# Mutating a minibinder against a ribosome-associated protein

The target is a ribosome-associated protein, or possibly one domain of it.

Target sequence: MIICTGTSSRHVMSIADHVVQESRAAGLLPLGVEGENSADWIVVDLGDVIVHVMQEESRRLYELEKLWS

The binder is a 79-residue helical miniprotein that starts as: GPYLSRKEFLELVNEILEIVKKAGSDKEGLEMAKARLSYLYFRVNTYKIKDEGYSKLSKEEMREIIEEIAKLIKEKLAQ

Here is the predicted structure of the unmutated complex.
Amino acid sequence: MIICTGTSSRHVMSIADHVVQESRAAGLLPLGVEGENSADWIVVDLGDVIVHVMQEESRRLYELEKLWS
Amino acid sequence: GPYLSRKEFLELVNEILEIVKKAGSDKEGLEMAKARLSYLYFRVNTYKIKDEGYSKLSKEEMREIIEEIAKLIKEKLAQ
Repeated sequence: MIICTGTSSRHVMSIADHVVQESRAAGLLPLGVEGENSADWIVVDLGDVIVHVMQEESRRLYELEKLWS
Repeated sequence: GPYLSRKEFLELVNEILEIVKKAGSDKEGLEMAKARLSYLYFRVNTYKIKDEGYSKLSKEEMREIIEEIAKLIKEKLAQ
């Protein structure tokens, strides 16, 4: 599990798009991308790893890391 | 927009619990269960809950179920 933080919805979208582009360049088509509508929390499913791209506010609100602490 | 039914939630919970059972104490299998549970947690927090089936689970109750499964996975990972 990888967690990236963006400063805005636009920044979160940009990070997620970069992750998708880098995966494609490496020959890995992502299995799915979810959360783009609001872009406060986006998930990029790469199969072996799942990338969570979250706004700072969403990261504090949902406490994803605390689930596993 | 994106929806999660209570039936779908319970099906995904059962899938994750089966991964945990099959993994036993295997770290790779338990890490897969962790990844799947974190993805389900994303959906519970961001999707609209569709009122289908016989279950009356609230979003808060769904989070509580996820937290209990996370506790189980963490206990097995610590062994």

The site on the target has two main parts. Its strands present the nonpolar W41, V43 and I50 alongside H52 and the acidic E34 and D45. A helical region adds Y62, L64, L67 and W68, and the chain ends at S69. The binder's second helix runs across both parts, while its third helix meets target L67, W68 and S69.

All structures and outcomes here are computed predictions of interface quality, untested by experiment. Each candidate is made from the best design so far and compared with it.

## M32K + T46M

Both mutations lie in the binder's second helix. M32 has no lasting contact with the target, and T46 rests against target W41.

The candidate ranks better, and both mutations are carried forward. K32 makes no lasting contact either, but M46 reaches target Y62 as well as W41. A long, flexible, nonpolar methionine probably covers these rings more fully than threonine can, although neither mutation is tested alone.

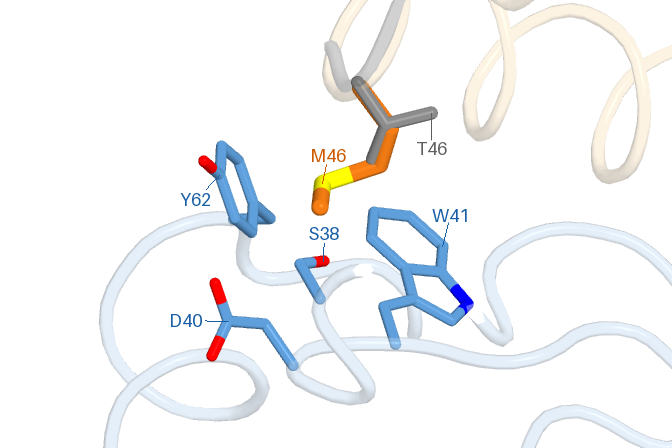
T46M beside target S38, D40, W41 and Y62, with the old side chain gray, the new one orange and target residues blue. The close-ups each come from a single predicted structure, whose polar contacts are dashed; a bond that most other predictions lack is treated as absent in the text.

## K34R + R43D

In the second helix, binder K34 lies against target W68, and binder R43 forms a salt bridge with target E34.

Predicted affinity decreases sharply, and the pair is dropped. No reliable pose emerges, so the new contacts are unknown. Aspartate would replace an attraction to target E34 with repulsion, but the bulkier arginine near target W68 may also contribute.

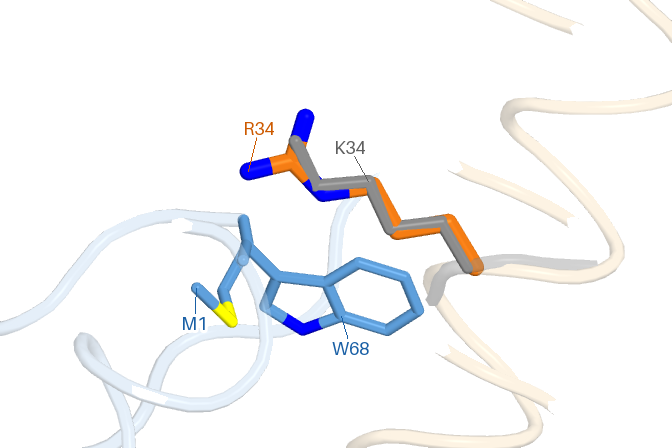
K34R overlaid on the earlier pose, with target M1 and W68.

## V20I

Binder V20 sits in the first helix and does not consistently touch the target.

The ranking is essentially unchanged, so valine stays. Isoleucine is also away from the interface, where one extra carbon probably matters little.

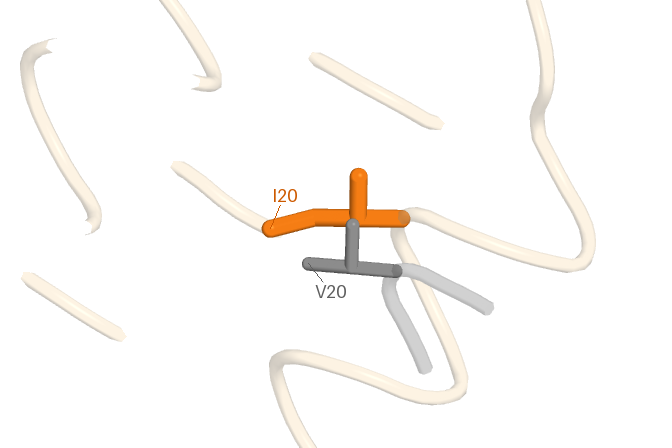
V20I, with no target residue near enough to draw.

## K74A

Binder K74, in the third helix, hydrogen-bonds to the backbone of target L67 and S69 and leans on target W68.

This candidate is predicted to bind far worse and is discarded. It cannot be placed on the target with confidence. Lysine seems to do two jobs here: its amino group donates hydrogen bonds while its carbon chain covers an aromatic ring. Alanine has neither the donor nor the reach.

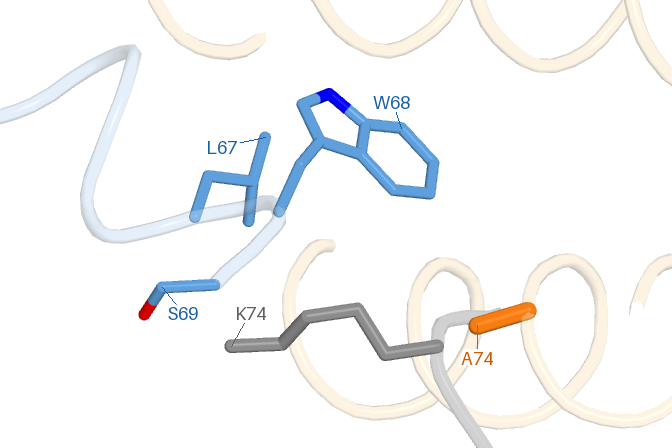
K74A with target L67, W68 and S69.

## N45L

Binder N45, in the second helix, sits against target W41 and Y62.

Predicted affinity holds steady, and asparagine is retained. Leucine touches the same rings, which suggests that a more hydrophobic side chain does not automatically fit an aromatic surface better.

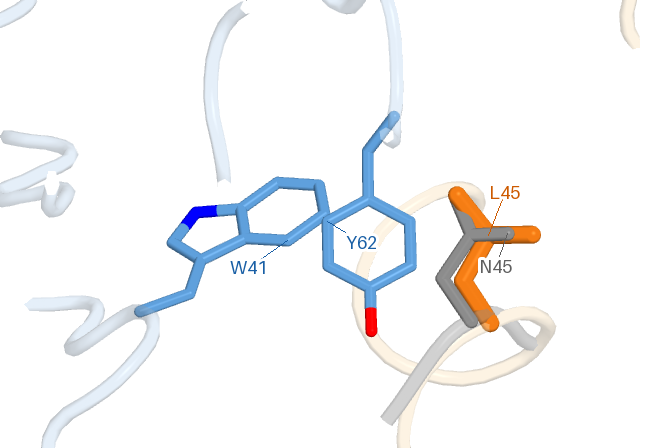
N45L with target W41 and Y62.

## Y47P

From the loop after the second helix, binder Y47 hydrogen-bonds to target E34.

The mutation is expected to reduce affinity and is not kept. Proline makes no stable target contact. Binder N45 gains a backbone hydrogen bond to target Y62, but binder R43 loses its salt bridge to target E34, and binder Y39 leaves target V43 and D45. These wider changes suggest that proline's restricted backbone disturbs the neighboring helix.

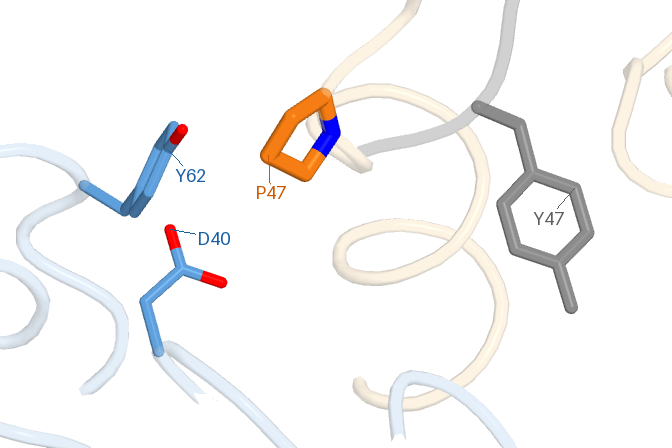
Y47P with target D40 and Y62, the old binder overlaid on the new pose.

## Y41D

Binder Y41, in the second helix, nestles among target W41, L64 and L67 and hydrogen-bonds to the backbone of target Y62.

The candidate ranks worse, so tyrosine stays. D41 touches target Y62 and L67, with a hydrogen bond to the former, and the pose shifts. Binder K32 and R36 gain salt bridges to target D45 and E34, respectively, and binder L37 meets target L67. Meanwhile, binder Y39 loses its hydrogen bond to target E34 and its packing against target D45 and I50. The new salt bridges apparently cannot make up for putting a small, charged residue where a ring filled a nonpolar space.

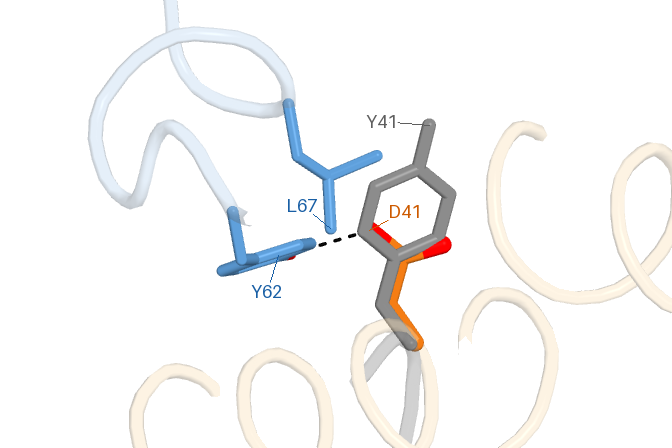
Y41D with target Y62 and L67, the old binder overlaid on the new pose.

## Y39L

Binder Y39 faces the target's strands from the second helix. It hydrogen-bonds to target E34 and lies across target E34, V43, D45 and I50.

Predicted affinity increases, and Y39L joins M32K + T46M in the best design so far. Leucine keeps only the contacts with target V43 and I50. It probably fits this nonpolar pair without crowding the nearby acids, which are costly to shield from water. A design can thus lose a hydrogen bond and still rank better.

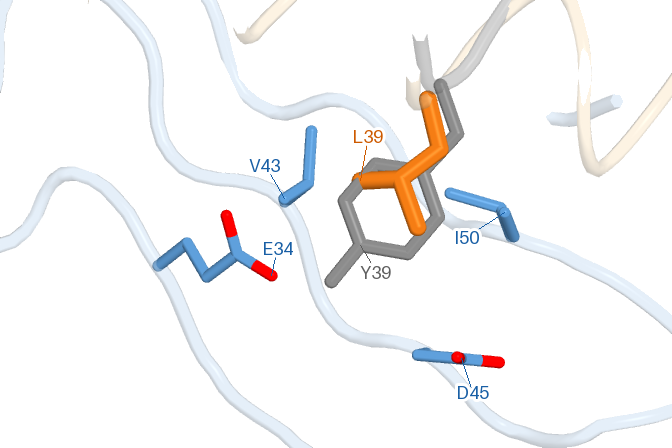
Y39L with target E34, V43, D45 and I50.

## A35M + Y41H

In the second helix, binder A35 now touches target I50. Binder Y41 still contacts target W41, L64 and L67 and the backbone of Y62.

The pair ranks far worse and is set aside, with no dependable pose to inspect. Methionine may be too large for alanine's space, or the smaller, more polar histidine may fill tyrosine's place poorly. The two effects cannot be separated.

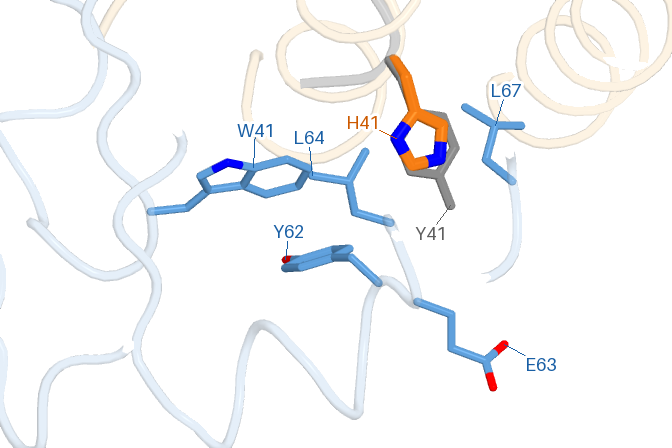
Y41H overlaid on the earlier pose, with target W41, Y62, E63, L64 and L67.

## K74Y

Tyrosine replaces binder K74, which lies along target W68 and bonds to the backbone of target L67 and S69.

A large decrease in predicted affinity follows, and lysine is kept. The binder's placement becomes uncertain. Although tyrosine can pack with tryptophan, its rigid ring probably cannot bring a donor to the spot that lysine reaches.

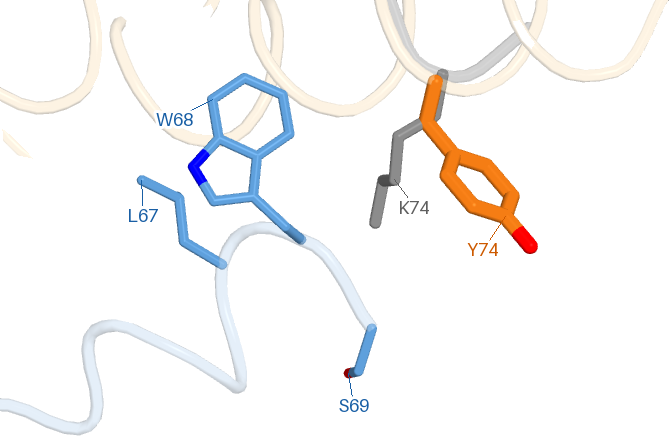
K74Y overlaid on the earlier pose, with target L67, W68 and S69.

## M46Q + K74I

Binder M46 covers target W41 and Y62, while binder K74 holds the target's chain end, from L67 to S69.

Together, the mutations are expected to reduce affinity greatly, and neither is adopted. The modelled complex is too uncertain to show contacts. Isoleucine's side chain cannot hydrogen-bond, which could suffice given the K74A result, so the effect of the more polar glutamine remains unknown.

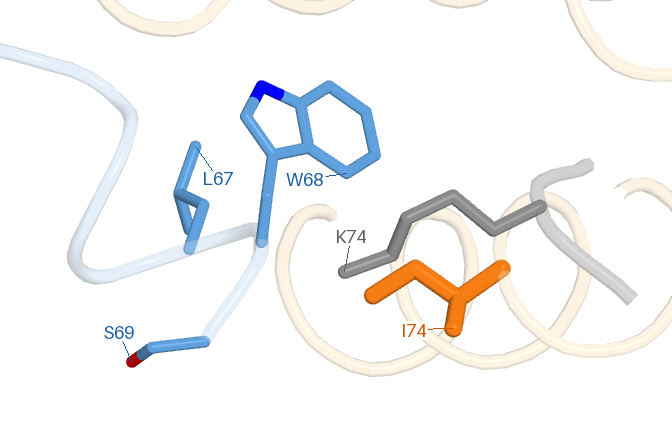
K74I with target L67, W68 and S69.

## A35I + K74E

This candidate changes binder A35, next to target I50, and binder K74, the hydrogen-bond donor to target L67 and S69.

It is predicted to bind much worse and is dropped without yielding a trustworthy pose. Glutamate's negative charge should suit backbone oxygens poorly. The branched isoleucine might also crowd target I50, but its share is unresolved.

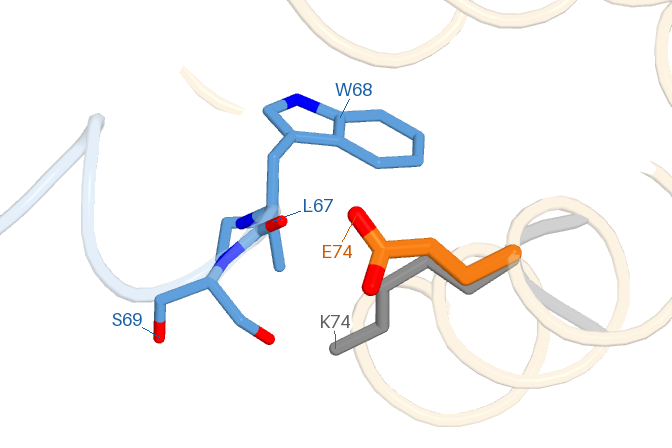
K74E overlaid on the earlier pose, with target L67, W68 and S69.

## P2Q + E67K

Binder P2, in the opening loop, grazes target N37. Binder E67, in the third helix, now only brushes target L67.

The candidate ranks about level, and neither mutation is carried forward. Q2 has no persistent target contact, and K67 stays at the fringe of target L67. Both positions seem too peripheral for these changes to matter, even the charge reversal.

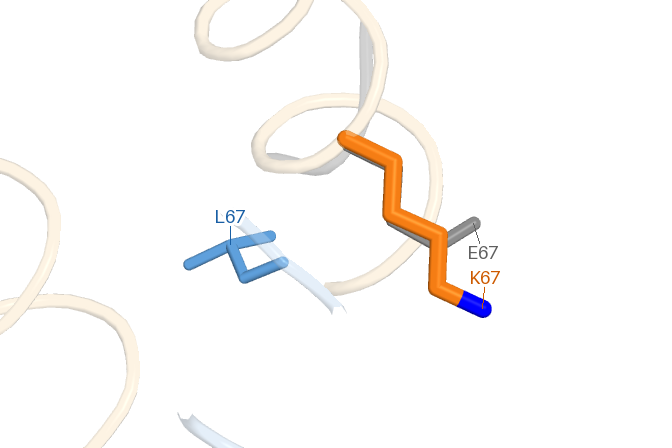
E67K with target L67.

## E67F

Phenylalanine replaces binder E67, which has only a glancing contact with target L67.

Little changes in predicted affinity, so glutamate remains. F67 settles against target K66 and L67, but binder A35 and L39 both lose touch with target I50. The gain on one helix may be cancelled by the loss on the other.

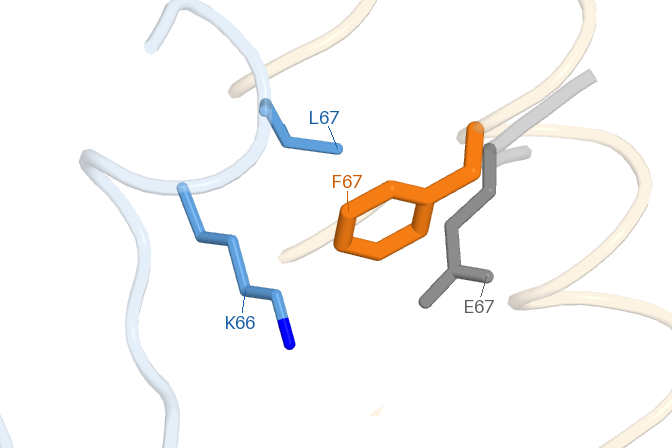
E67F with target K66 and L67.

## Y41F

This mutation removes the hydroxyl from binder Y41, which bonds to the backbone of target Y62 and packs among target W41, L64 and L67.

The candidate is predicted to bind about equally well, and tyrosine is kept. Phenylalanine preserves the packing without the hydrogen bond. Taken with Y41D, this suggests that the large ring matters more than the hydroxyl.

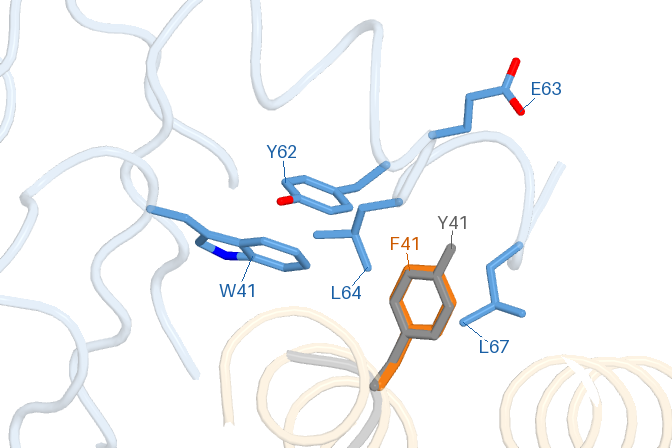
Y41F with target W41, Y62, E63, L64 and L67.

## K74D

Aspartate takes the place of binder K74, the partner of target W68 and of the backbone at target L67 and S69.

Predicted affinity decreases, and the mutation is rejected. D74 only skims target L67. Binder S38 moves its hydrogen bond from target W68 to H52 and packs against W68 instead. Binder L39 loses target I50, and binder A70 loses target W68. The missing long donor is again the likely cause, though the contacts do not explain why aspartate costs less than alanine or tyrosine.

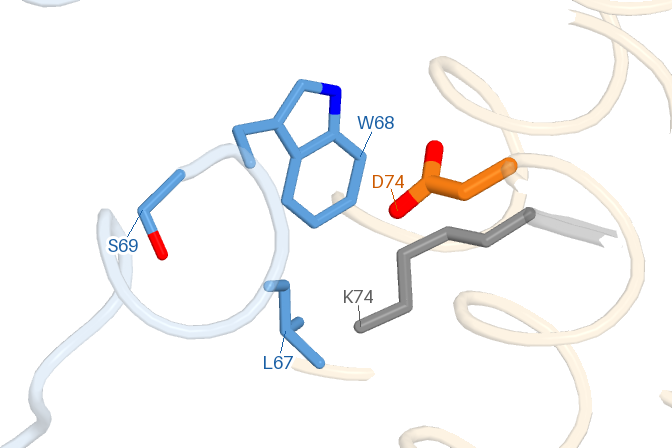
K74D with target L67, W68 and S69.

## E67Q + A70P

In the third helix, binder E67 lightly touches target L67, and binder A70 sits against target L67 and W68.

The ranking hardly moves, and the pair is not adopted. Q67 remains marginal, and P70 keeps alanine's partners. Binder S38 trades its hydrogen bond to target W68 for bonding and packing with target H52. Binder A35 leaves target I50, and binder K74 loses its bond to the backbone of target L67. Proline often disrupts helices, but here it appears to be accommodated, perhaps because the local packing survives.

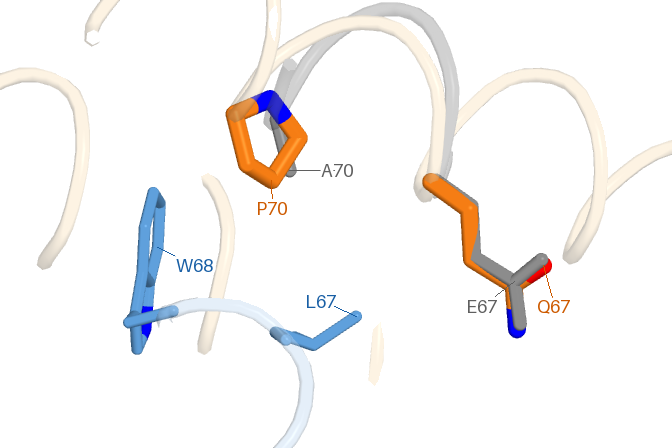
E67Q + A70P with target L67 and W68.

## F42L + R43K

In the second helix, binder F42 spreads over target E34, W41 and V43, while binder R43 pairs with the charge of target E34.

Predicted affinity decreases steeply, so both original residues stay. No convincing pose is found. The mutations preserve hydrophobicity and charge, yet leucine may cover too little surface, or lysine may miss arginine's salt-bridge geometry. Either or both could be responsible.

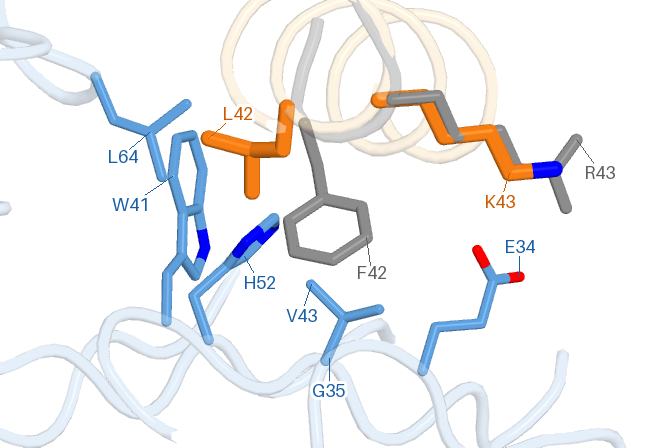
F42L + R43K overlaid on the earlier pose, with target E34, G35, W41, V43, H52 and L64.

## Y47N

Asparagine replaces binder Y47, the loop residue that hydrogen-bonds to target E34.

This candidate ranks about the same, and tyrosine stays. N47 makes no lasting target contact, and binder N45 slips off target W41. The hydrogen bond therefore looks dispensable, supporting the idea that Y47P suffers from proline's effect on the backbone.

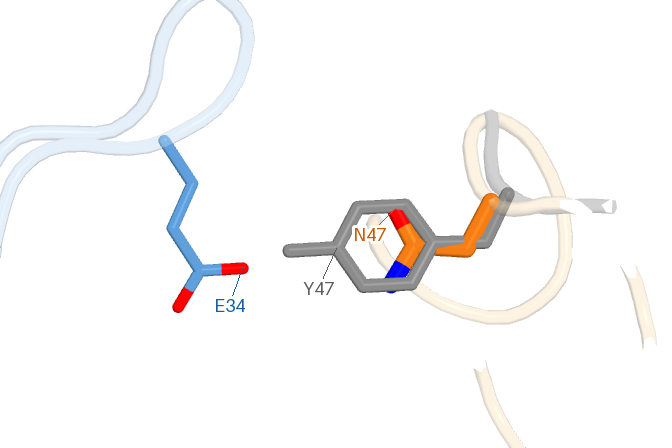
Y47N with target E34.

## The final design: M32K + Y39L + T46M

The best design overall ranks far better than the start, and its interface is predicted with confidence.

Final sequence: GPYLSRKEFLELVNEILEIVKKAGSDKEGLEKAKARLSLLYFRVNMYKIKDEGYSKLSKEEMREIIEEIAKLIKEKLAQ

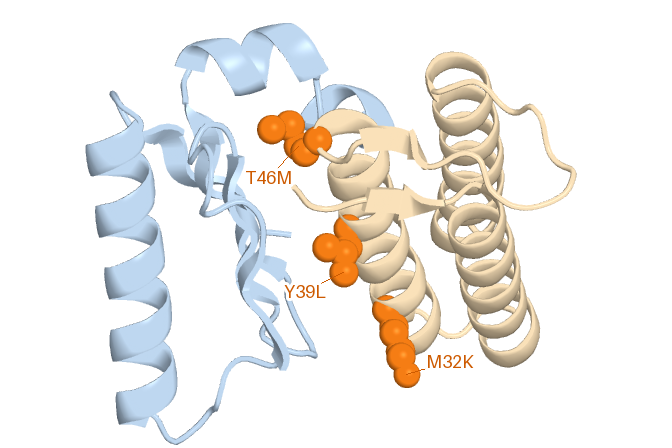
The final complex, with the target pale blue, the binder pale orange and the side chains of M32K + Y39L + T46M as orange spheres.

## What this target wants from a binder

The predictions favor a second helix that covers the target's nonpolar surface with well-fitted side chains. Binder position 41 suits tyrosine or phenylalanine against target W41, L64 and L67. At binder position 39, leucine on target V43 and I50 is preferred to tyrosine. Binder M46 spans target W41 and Y62, though its benefit is seen only together with M32K.

On the third helix, the predictions favor lysine at position 74, where it can reach the target backbone while lying along target W68. Every candidate that replaces it ranks worse, most by a wide margin. Binder K34, L37, S38, I66, A70 and I73 complete the surface around target L67 and W68.

Positive side chains meet the target's acids in the final model, with binder R43 at target E34 and binder R36 at target D45. Keeping binder K34, A35, F42 and R43 is the cautious choice, although the evidence for each comes only from paired mutations.

The predictions disfavor aspartate at binder position 41, proline at 47 and the loss of lysine at 74. They are largely indifferent to the substitutions tried at binder positions 2, 20, 45, 67 and 70, and to the hydrogen bonds of binder Y41 and Y47.